# Nanobody variants against a CoA-binding domain-containing protein

The starting design was a 118-residue nanobody, modelled against a CoA-binding domain-containing protein with its three CDR loops and part of its framework on a site made mostly of loops. Every structure and outcome here reflects a computational prediction, not an experiment.

Target: MQDLINEFISQKRFAIVGATDDPQKYGNEIFKNLRSRGYEVYPVNPRLKELEGSKCYPTLSDIPVKVDVVDIVVPPTVAEEVVKEAKRLGLECIWLQPGAESEAIVSFCQENGMKVVYNVCVMMN

Starting nanobody: QVQLVESGGGLVQAGGSLRLSCAASGSISSIANMGWYRQAPGKERELVAAIISSTGRTYYADSVKGRFTISRDNAKNTVYLQMNSLKPEDTAVYYCAAVLSDDFTLYWGQGTQVTVSS

In silico complex, binder last:
Amino acid sequence: MQDLINEFISQKRFAIVGATDDPQKYGNEIFKNLRSRGYEVYPVNPRLKELEGSKCYPTLSDIPVKVDVVDIVVPPTVAEEVVKEAKRLGLECIWLQPGAESEAIVSFCQENGMKVVYNVCVMMN
Amino acid sequence: QVQLVESGGGLVQAGGSLRLSCAASGSISSIANMGWYRQAPGKERELVAAIISSTGRTYYADSVKGRFTISRDNAKNTVYLQMNSLKPEDTAVYYCAAVLSDDFTLYWGQGTQVTVSS
């Protein structure tokens, strides 16, 4: 797992699925943390048009560039649909925040040749 | 709902030690991680240390690595931050935080002041 973590944090473009302007949500802290570290962050939230001056996208498909890492901070039922979309888009690097994972999601990623990091927080690496 | 209560802050001389405690209560079964943040006057709040509930994996900011240790007591639903070799730049309000896995709500404690005098 640590080698994958090192690979992912060395990348540049992060989609943050579950980014939000609600300060009581972890997606808010993750968005601010990654942006402050110099990553190109692409917030995904169907309920927002922008987040702190950045354009916010309704879905991964709406992001106009190919992101390097899909960072997922939504519950497993939503995360399952996100990883299916990521596969369709050829996005191969999935980071599931603690609590976003399930055995089904991790198995789906591995069976489809997608790299998956789970049970670790991106802000902690 | 989760409630976090910090304790253990205070005034200490440089080189000294303090131990912060954070007791969690309420709907605690869904906590995915807990951690300590700090905010010095005029600065942004920063993550200092954290622990993942499912694995016990820990994190430390570079500025505190080797000096601070986060630990947990699952029987008491309490995390601790042992702060050794304290420096004046460690002066801040320290906040306990917890993330719930079911909706990713982030709960904050009220904060405890740590002041390190030279």

Numbering runs sequentially along each chain, without an antibody scheme. The binder's CDR3 formed backbone hydrogen bonds with target Gln24, Lys25 and Tyr26, and set Phe104 among target Tyr26, Val73 to Pro75 and Pro98 to Ala100. CDR1 touched target Pro98 and Met124, CDR2 covered target Asn119 to Asn125, and framework Arg45 paired with target Glu29. Each variant was built on the best design so far, the incumbent, and compared with it.

## Thr55Asn + Arg57Leu

Predicted binding was unchanged. In CDR2, Asn55 replaced a packing contact with a hydrogen bond to the backbone of target Asn119, while Leu57 gave up arginine's hydrogen bonds to target Gln2 and Asn125. Gain and loss may have cancelled, or neither mattered much. The starting design stayed.

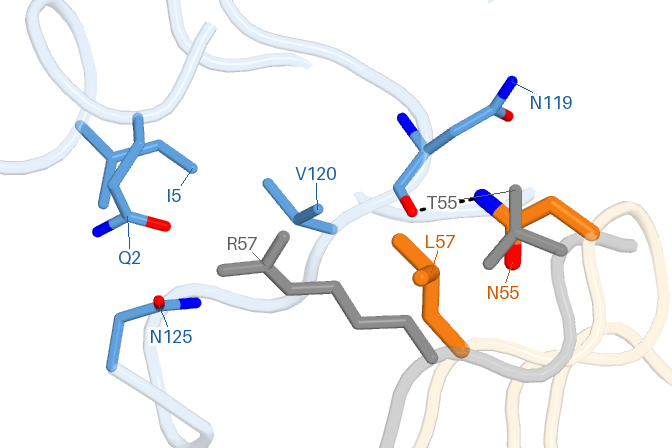
Arg57Leu and Thr55Asn near target Gln2, Asn119, Val120 and Asn125, with old side chains gray, new ones orange and target residues blue. The close-ups each come from a single predicted structure, whose polar contacts are dashed; the text counts only contacts that most of the models share.

## Thr55Met + Leu106Ala

This pair was strongly disfavored by the calculation and dropped. No reliable placement emerged, so the new contacts could not be read. Thr55 had touched target Asn119, and CDR3's Leu106 had lain against target Tyr26 and Glu29. Shortening the leucine plausibly removed support for the loop, though Met55 may share responsibility.

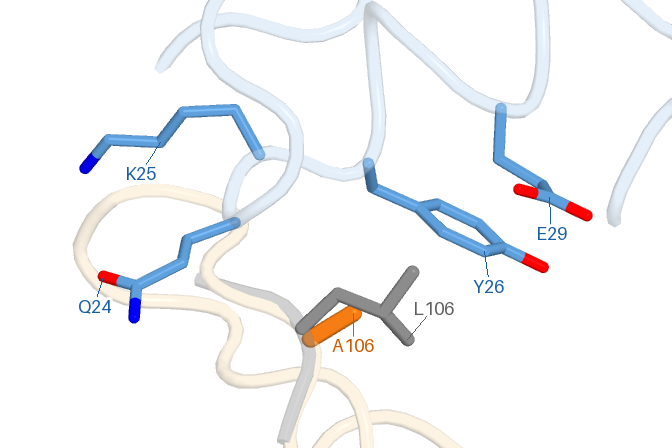
Leu106Ala beside target Gln24, Lys25, Tyr26 and Glu29.

## Asn33Leu + Tyr59Met

The variant scored far above the starting design and became the incumbent. Both original residues had touched target Met124. Leu33 in CDR1 now met target Pro98, while Met59 in CDR2 spread across target Val120, Cys121 and Met124. Nonpolar side chains probably suited this greasy surface better, although neither mutation was tested alone.

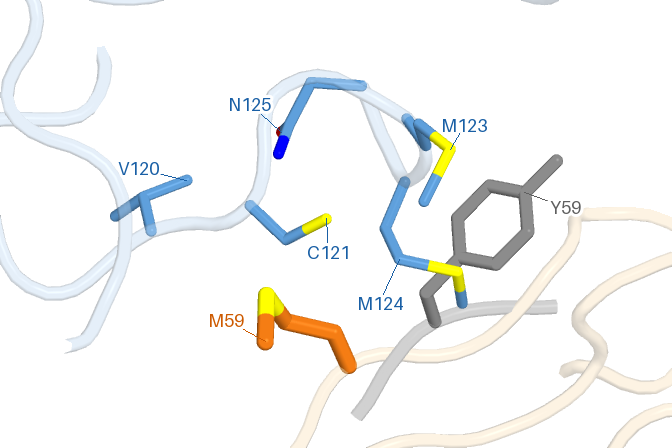
Tyr59Met against target Val120, Cys121 and Met124.

## Ala32His + Ser101Asn

These mutations were predicted to destabilize the complex substantially and were discarded. His32 in CDR1 pressed against target Pro98 and Gly99, which alanine had only grazed, but Asn101 in CDR3 lost serine's contact with Gly99. Binder Leu33 also shifted from target Pro98 to Tyr26. Larger side chains may have crowded this turn.

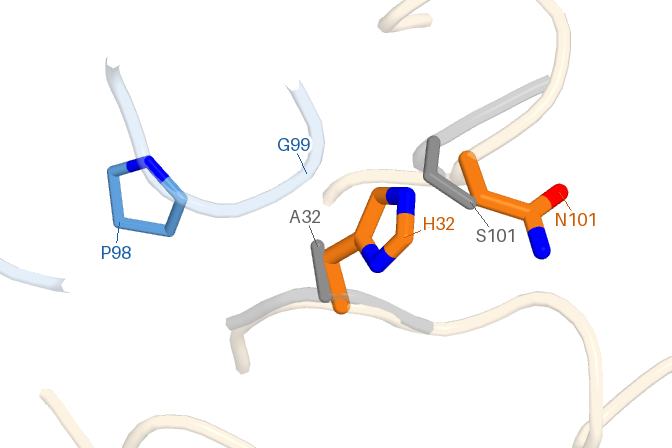
Ala32His and Ser101Asn at target Pro98 and Gly99.

## Thr55Ile + Asp103Ala

The variant scored level with the incumbent and was not adopted. Ile55 made firmer contact with target Asn119. In CDR3, Ala103 kept the backbone hydrogen bond to target Lys25 but lost the salt bridge, and binder Thr105 lost its bond to that lysine too. These side-chain links therefore seemed dispensable, unless Ile55 compensated.

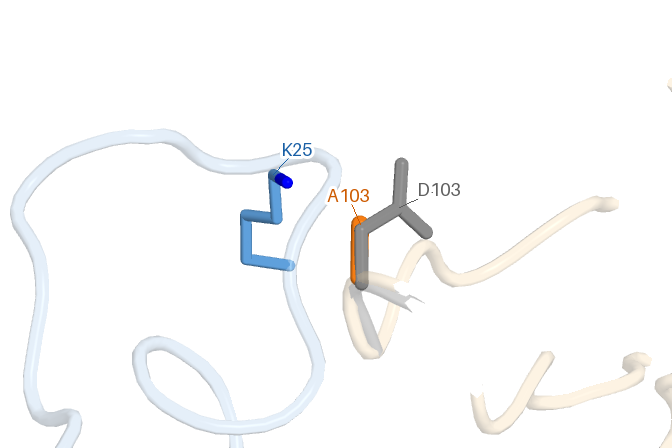
Asp103Ala next to target Lys25.

## Thr55Tyr + Phe104Ile

Predicted binding was sharply reduced, and the incumbent stood. Tyr55 rested on target Asn119, which threonine had only brushed. Ile104 kept the backbone bond to target Tyr26 and most of phenylalanine's neighbors, losing Ala100, while binder Leu106 left target Lys25. Such modest changes did not explain the drop; isoleucine's branching near the backbone or tyrosine's bulk might have been responsible.

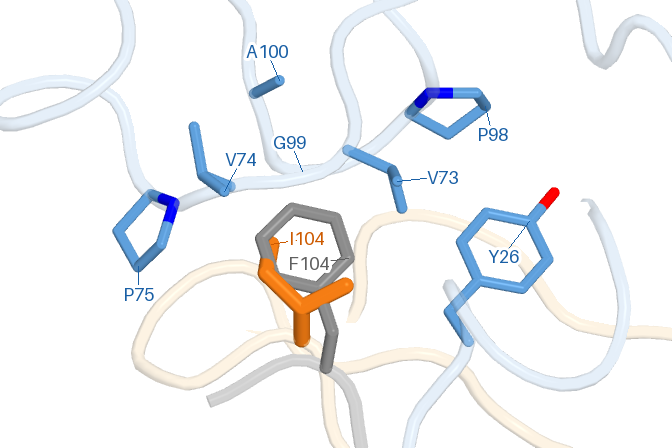
Phe104Ile among target Tyr26, Val73, Val74, Pro75 and Gly99.

## Leu33Ile + Met59Ser

The calculation rated this pair about even with the incumbent, so Leu33 and Met59 stayed. Ile33 reached target Tyr26 as well as Pro98, whereas Ser59 lost target Val120 and Cys121 and kept Met124. Either methionine's wider reach was not essential, or the added packing at position 33 offset its loss.

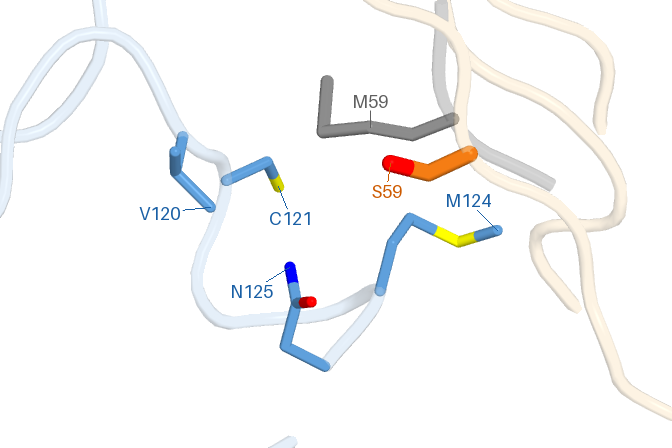
Met59Ser near target Val120, Cys121 and Met124.

## Asp102Met + Phe104Trp

This variant was markedly inferior by the score and was set aside. Met102 in CDR3 found no lasting partner, where aspartate had skimmed target Pro75. Trp104 retained all of phenylalanine's contacts, but binder Leu33 moved from target Pro98 to Cys121 and binder Ile52 left target Asn119. The larger ring may have nudged the nanobody out of position.

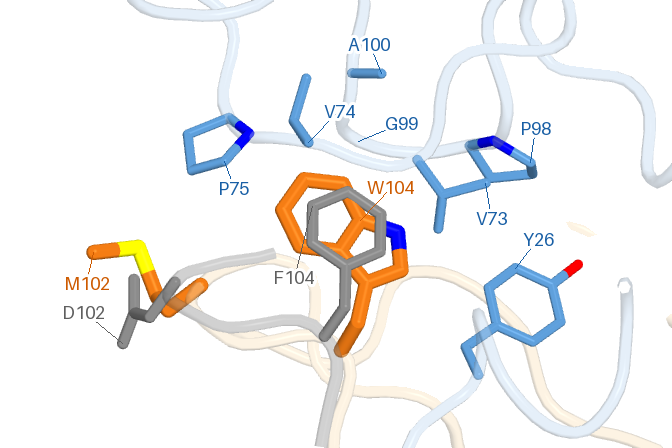
Phe104Trp and Asp102Met near target Tyr26, Val73, Val74 and Pro75.

## Asp102Pro + Thr105Asp

The calculation favored this pair, and both mutations were carried forward. Pro102 settled against target Pro75, turning a glancing contact into a nonpolar one and perhaps stiffening CDR3. Asp105 replaced threonine's hydrogen bond to target Lys25 with a salt bridge, while binder Asp103 lost its own. The charge pairing had thus moved rather than multiplied.

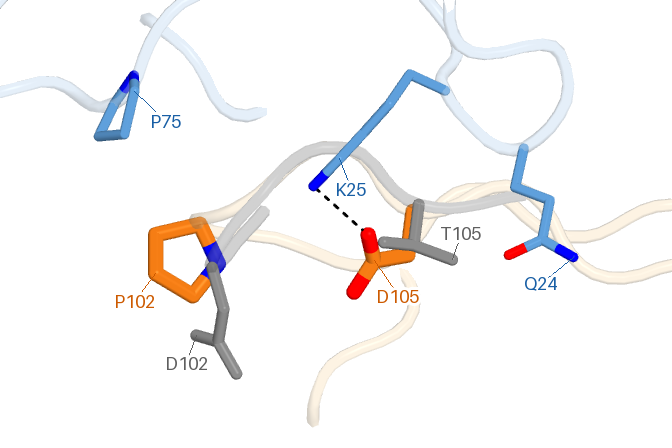
Thr105Asp and Asp102Pro with target Gln24, Lys25 and Pro75.

## Leu33Ala + Pro102Glu

The variant scored far below the new incumbent and was rejected. Its position on the target was too uncertain to assign contacts. In the incumbent, Leu33 had touched target Cys121 and Pro102 had touched target Pro75, so removing two nonpolar supports at once was a likely cause.

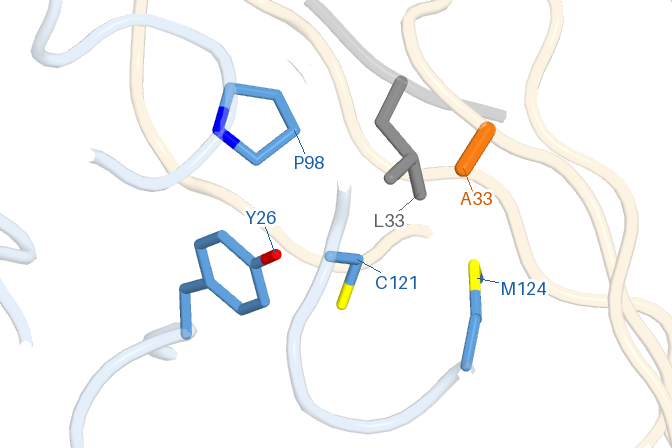
Leu33Ala near target Tyr26, Pro98, Cys121 and Met124.

## Leu33Asn + Asp105Thr

Predicted binding was reduced by these two reversions, and neither was kept. Asn33 lost target Cys121 and only grazed Tyr26 and Pro98. Thr105 hydrogen-bonded to target Lys25 as binder Asp103 regained its salt bridge, and binder Phe104 left target Pro75. With the lysine still paired, a polar amide in nonpolar surroundings seemed the likelier liability.

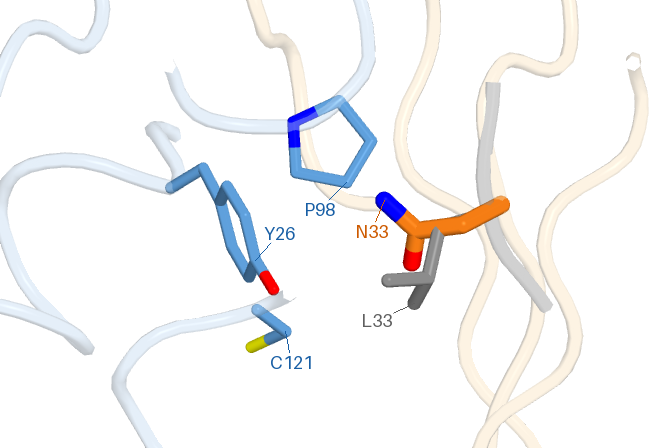
Leu33Asn among target Tyr26, Pro98 and Cys121.

## Ala32Ile + Pro102Val

This pair was disfavored by the calculation, leaving the incumbent in place. Ile32 gained contact with target Gly99, but Val102 kept only a faint touch on target Pro75. Added bulk at position 32, the loss of proline's ring, or both may have outweighed a new hydrogen bond from binder Thr55 to target Asn119.

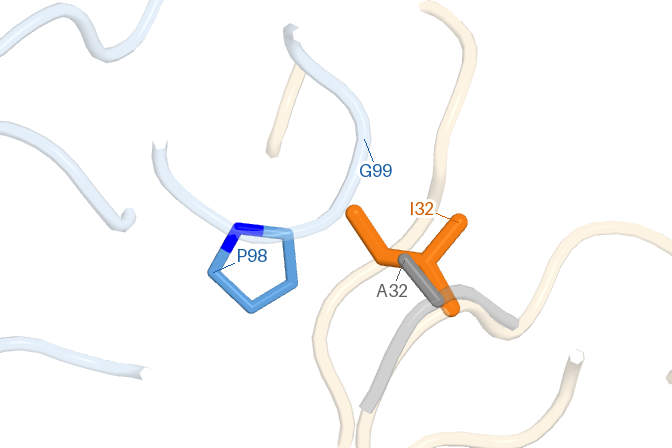
Ala32Ile beside target Pro98 and Gly99.

## Met59Tyr + Pro102Glu

The variant was predicted to destabilize the complex considerably and was dropped. Tyr59 held only target Met124, giving up Val120 and Cys121, and Glu102 hardly reached target Pro75. Since Ser59 had lost the same contacts without a net penalty, tyrosine's rigid bulk or the charged replacement for proline offered better explanations.

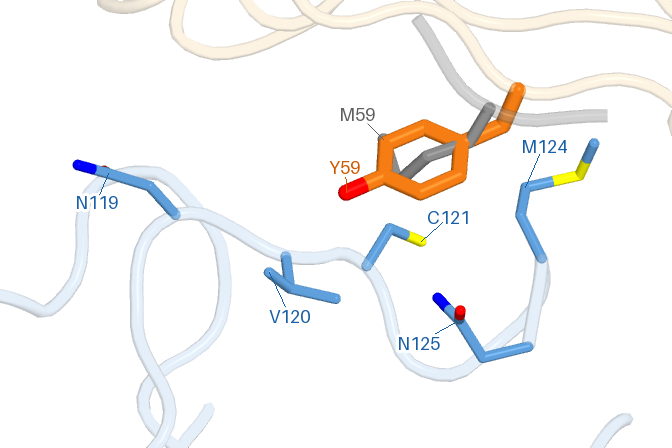
Met59Tyr near target Val120, Cys121 and Met124.

## Ala32Trp + Ser54Tyr

This pair scored far below the incumbent and was not retained. Trp32 leaned on target Gly99. In CDR2, Tyr54 hydrogen-bonded to target Glu101 and the Gly99 backbone, where serine had made little contact. Yet binder Pro102 came away from target Pro75, suggesting that the large rings won their contacts by disturbing the fit nearby.

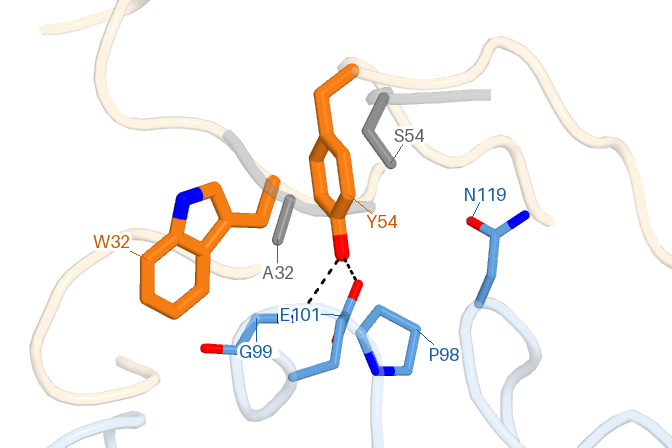
Ser54Tyr and Ala32Trp around target Pro98, Gly99, Glu101 and Asn119.

## Met59Tyr + Asp105Thr

These reversions were inferior by the score and were discarded. Tyr59 again touched only target Met124, Thr105 lost the salt bridge to target Lys25, and binder Phe104 left target Pro75. The penalty was smaller than when Tyr59 accompanied Glu102, hinting that replacing Pro102 cost more than replacing Asp105.

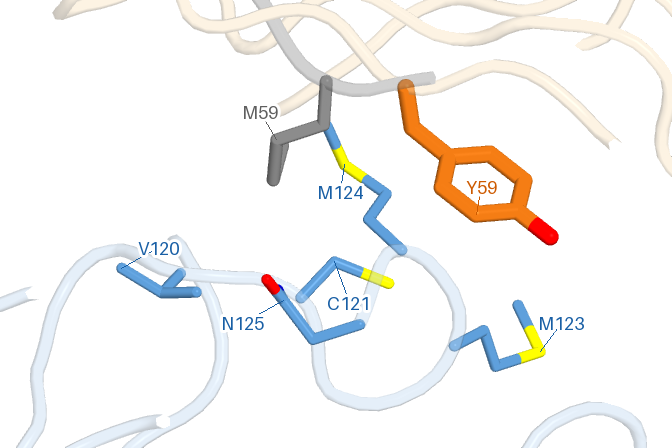
Met59Tyr alongside target Val120, Cys121, Met123 and Met124.

## Phe104Leu + Asp105Ser

Predicted binding was improved, and this variant became the incumbent. Leu104 kept the backbone bond to target Tyr26 but had a smaller footprint, covering target Val73, Val74 and Gly99. Ser105 gave up the salt bridge, and binder Pro102 left target Pro75. Meanwhile, binder Leu33 gained target Tyr26, and binder Thr55 and Arg57 engaged target Asn119. A slimmer CDR3 may have let the other loops seat better, though the two mutations could not be separated.

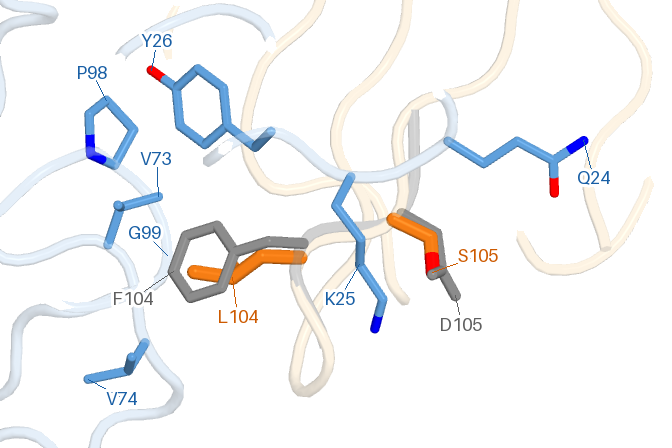
Phe104Leu and Asp105Ser near target Lys25, Tyr26, Val73, Val74 and Gly99.

## The resulting design

The best design overall carried Asn33Leu + Tyr59Met + Asp102Pro + Phe104Leu + Thr105Ser. It scored far above the starting design, with a confidently predicted interface.

Final nanobody: QVQLVESGGGLVQAGGSLRLSCAASGSISSIALMGWYRQAPGKERELVAAIISSTGRTMYADSVKGRFTISRDNAKNTVYLQMNSLKPEDTAVYYCAAVLSPDLSLYWGQGTQVTVSS

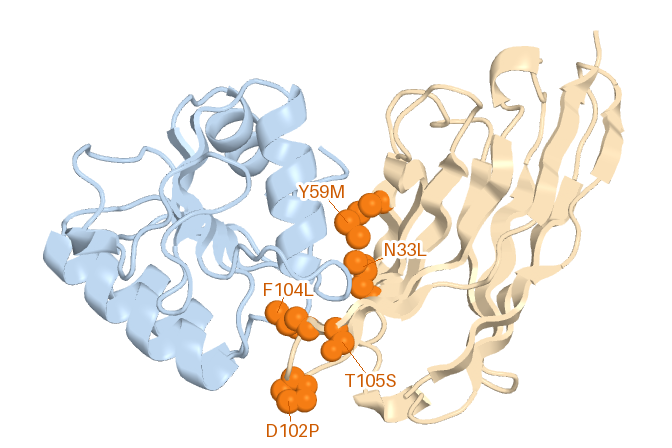
The final complex, with the target pale blue, the binder pale orange and side chains that differ from the start as orange spheres.

## What the predictions favored at this site

The predictions favored a CDR3 held to target Gln24, Lys25 and Tyr26 by backbone hydrogen bonds from binder positions 106, 103 and 104. Leucine suited position 104, against target Val73, Val74 and Gly99, while variants with isoleucine or tryptophan fared poorly. Leu106 and Pro102 appeared worth keeping, although proline's contact with target Pro75 did not persist. A salt bridge to target Lys25 appeared optional.

Elsewhere, they favored leucine or isoleucine at binder position 33, near target Tyr26 and Pro98, and flexible methionine at 59, over target Val120, Cys121 and Met124. Binder Ile52, Thr55 and Arg57 gathered around target Asn119. The unmutated framework supplied Tyr37, Arg45 and Trp108 at target Glu29, and Leu47 at target Met123 and Met124.

The changes to avoid were enlarging binder Ala32, shrinking Leu33 or making it polar, restoring Tyr59, and replacing Pro102, especially with glutamate. Because every variant paired two mutations, these preferences remained inferences. Overall, the calculation preferred moderately sized nonpolar side chains to bulky ones that merely added contacts.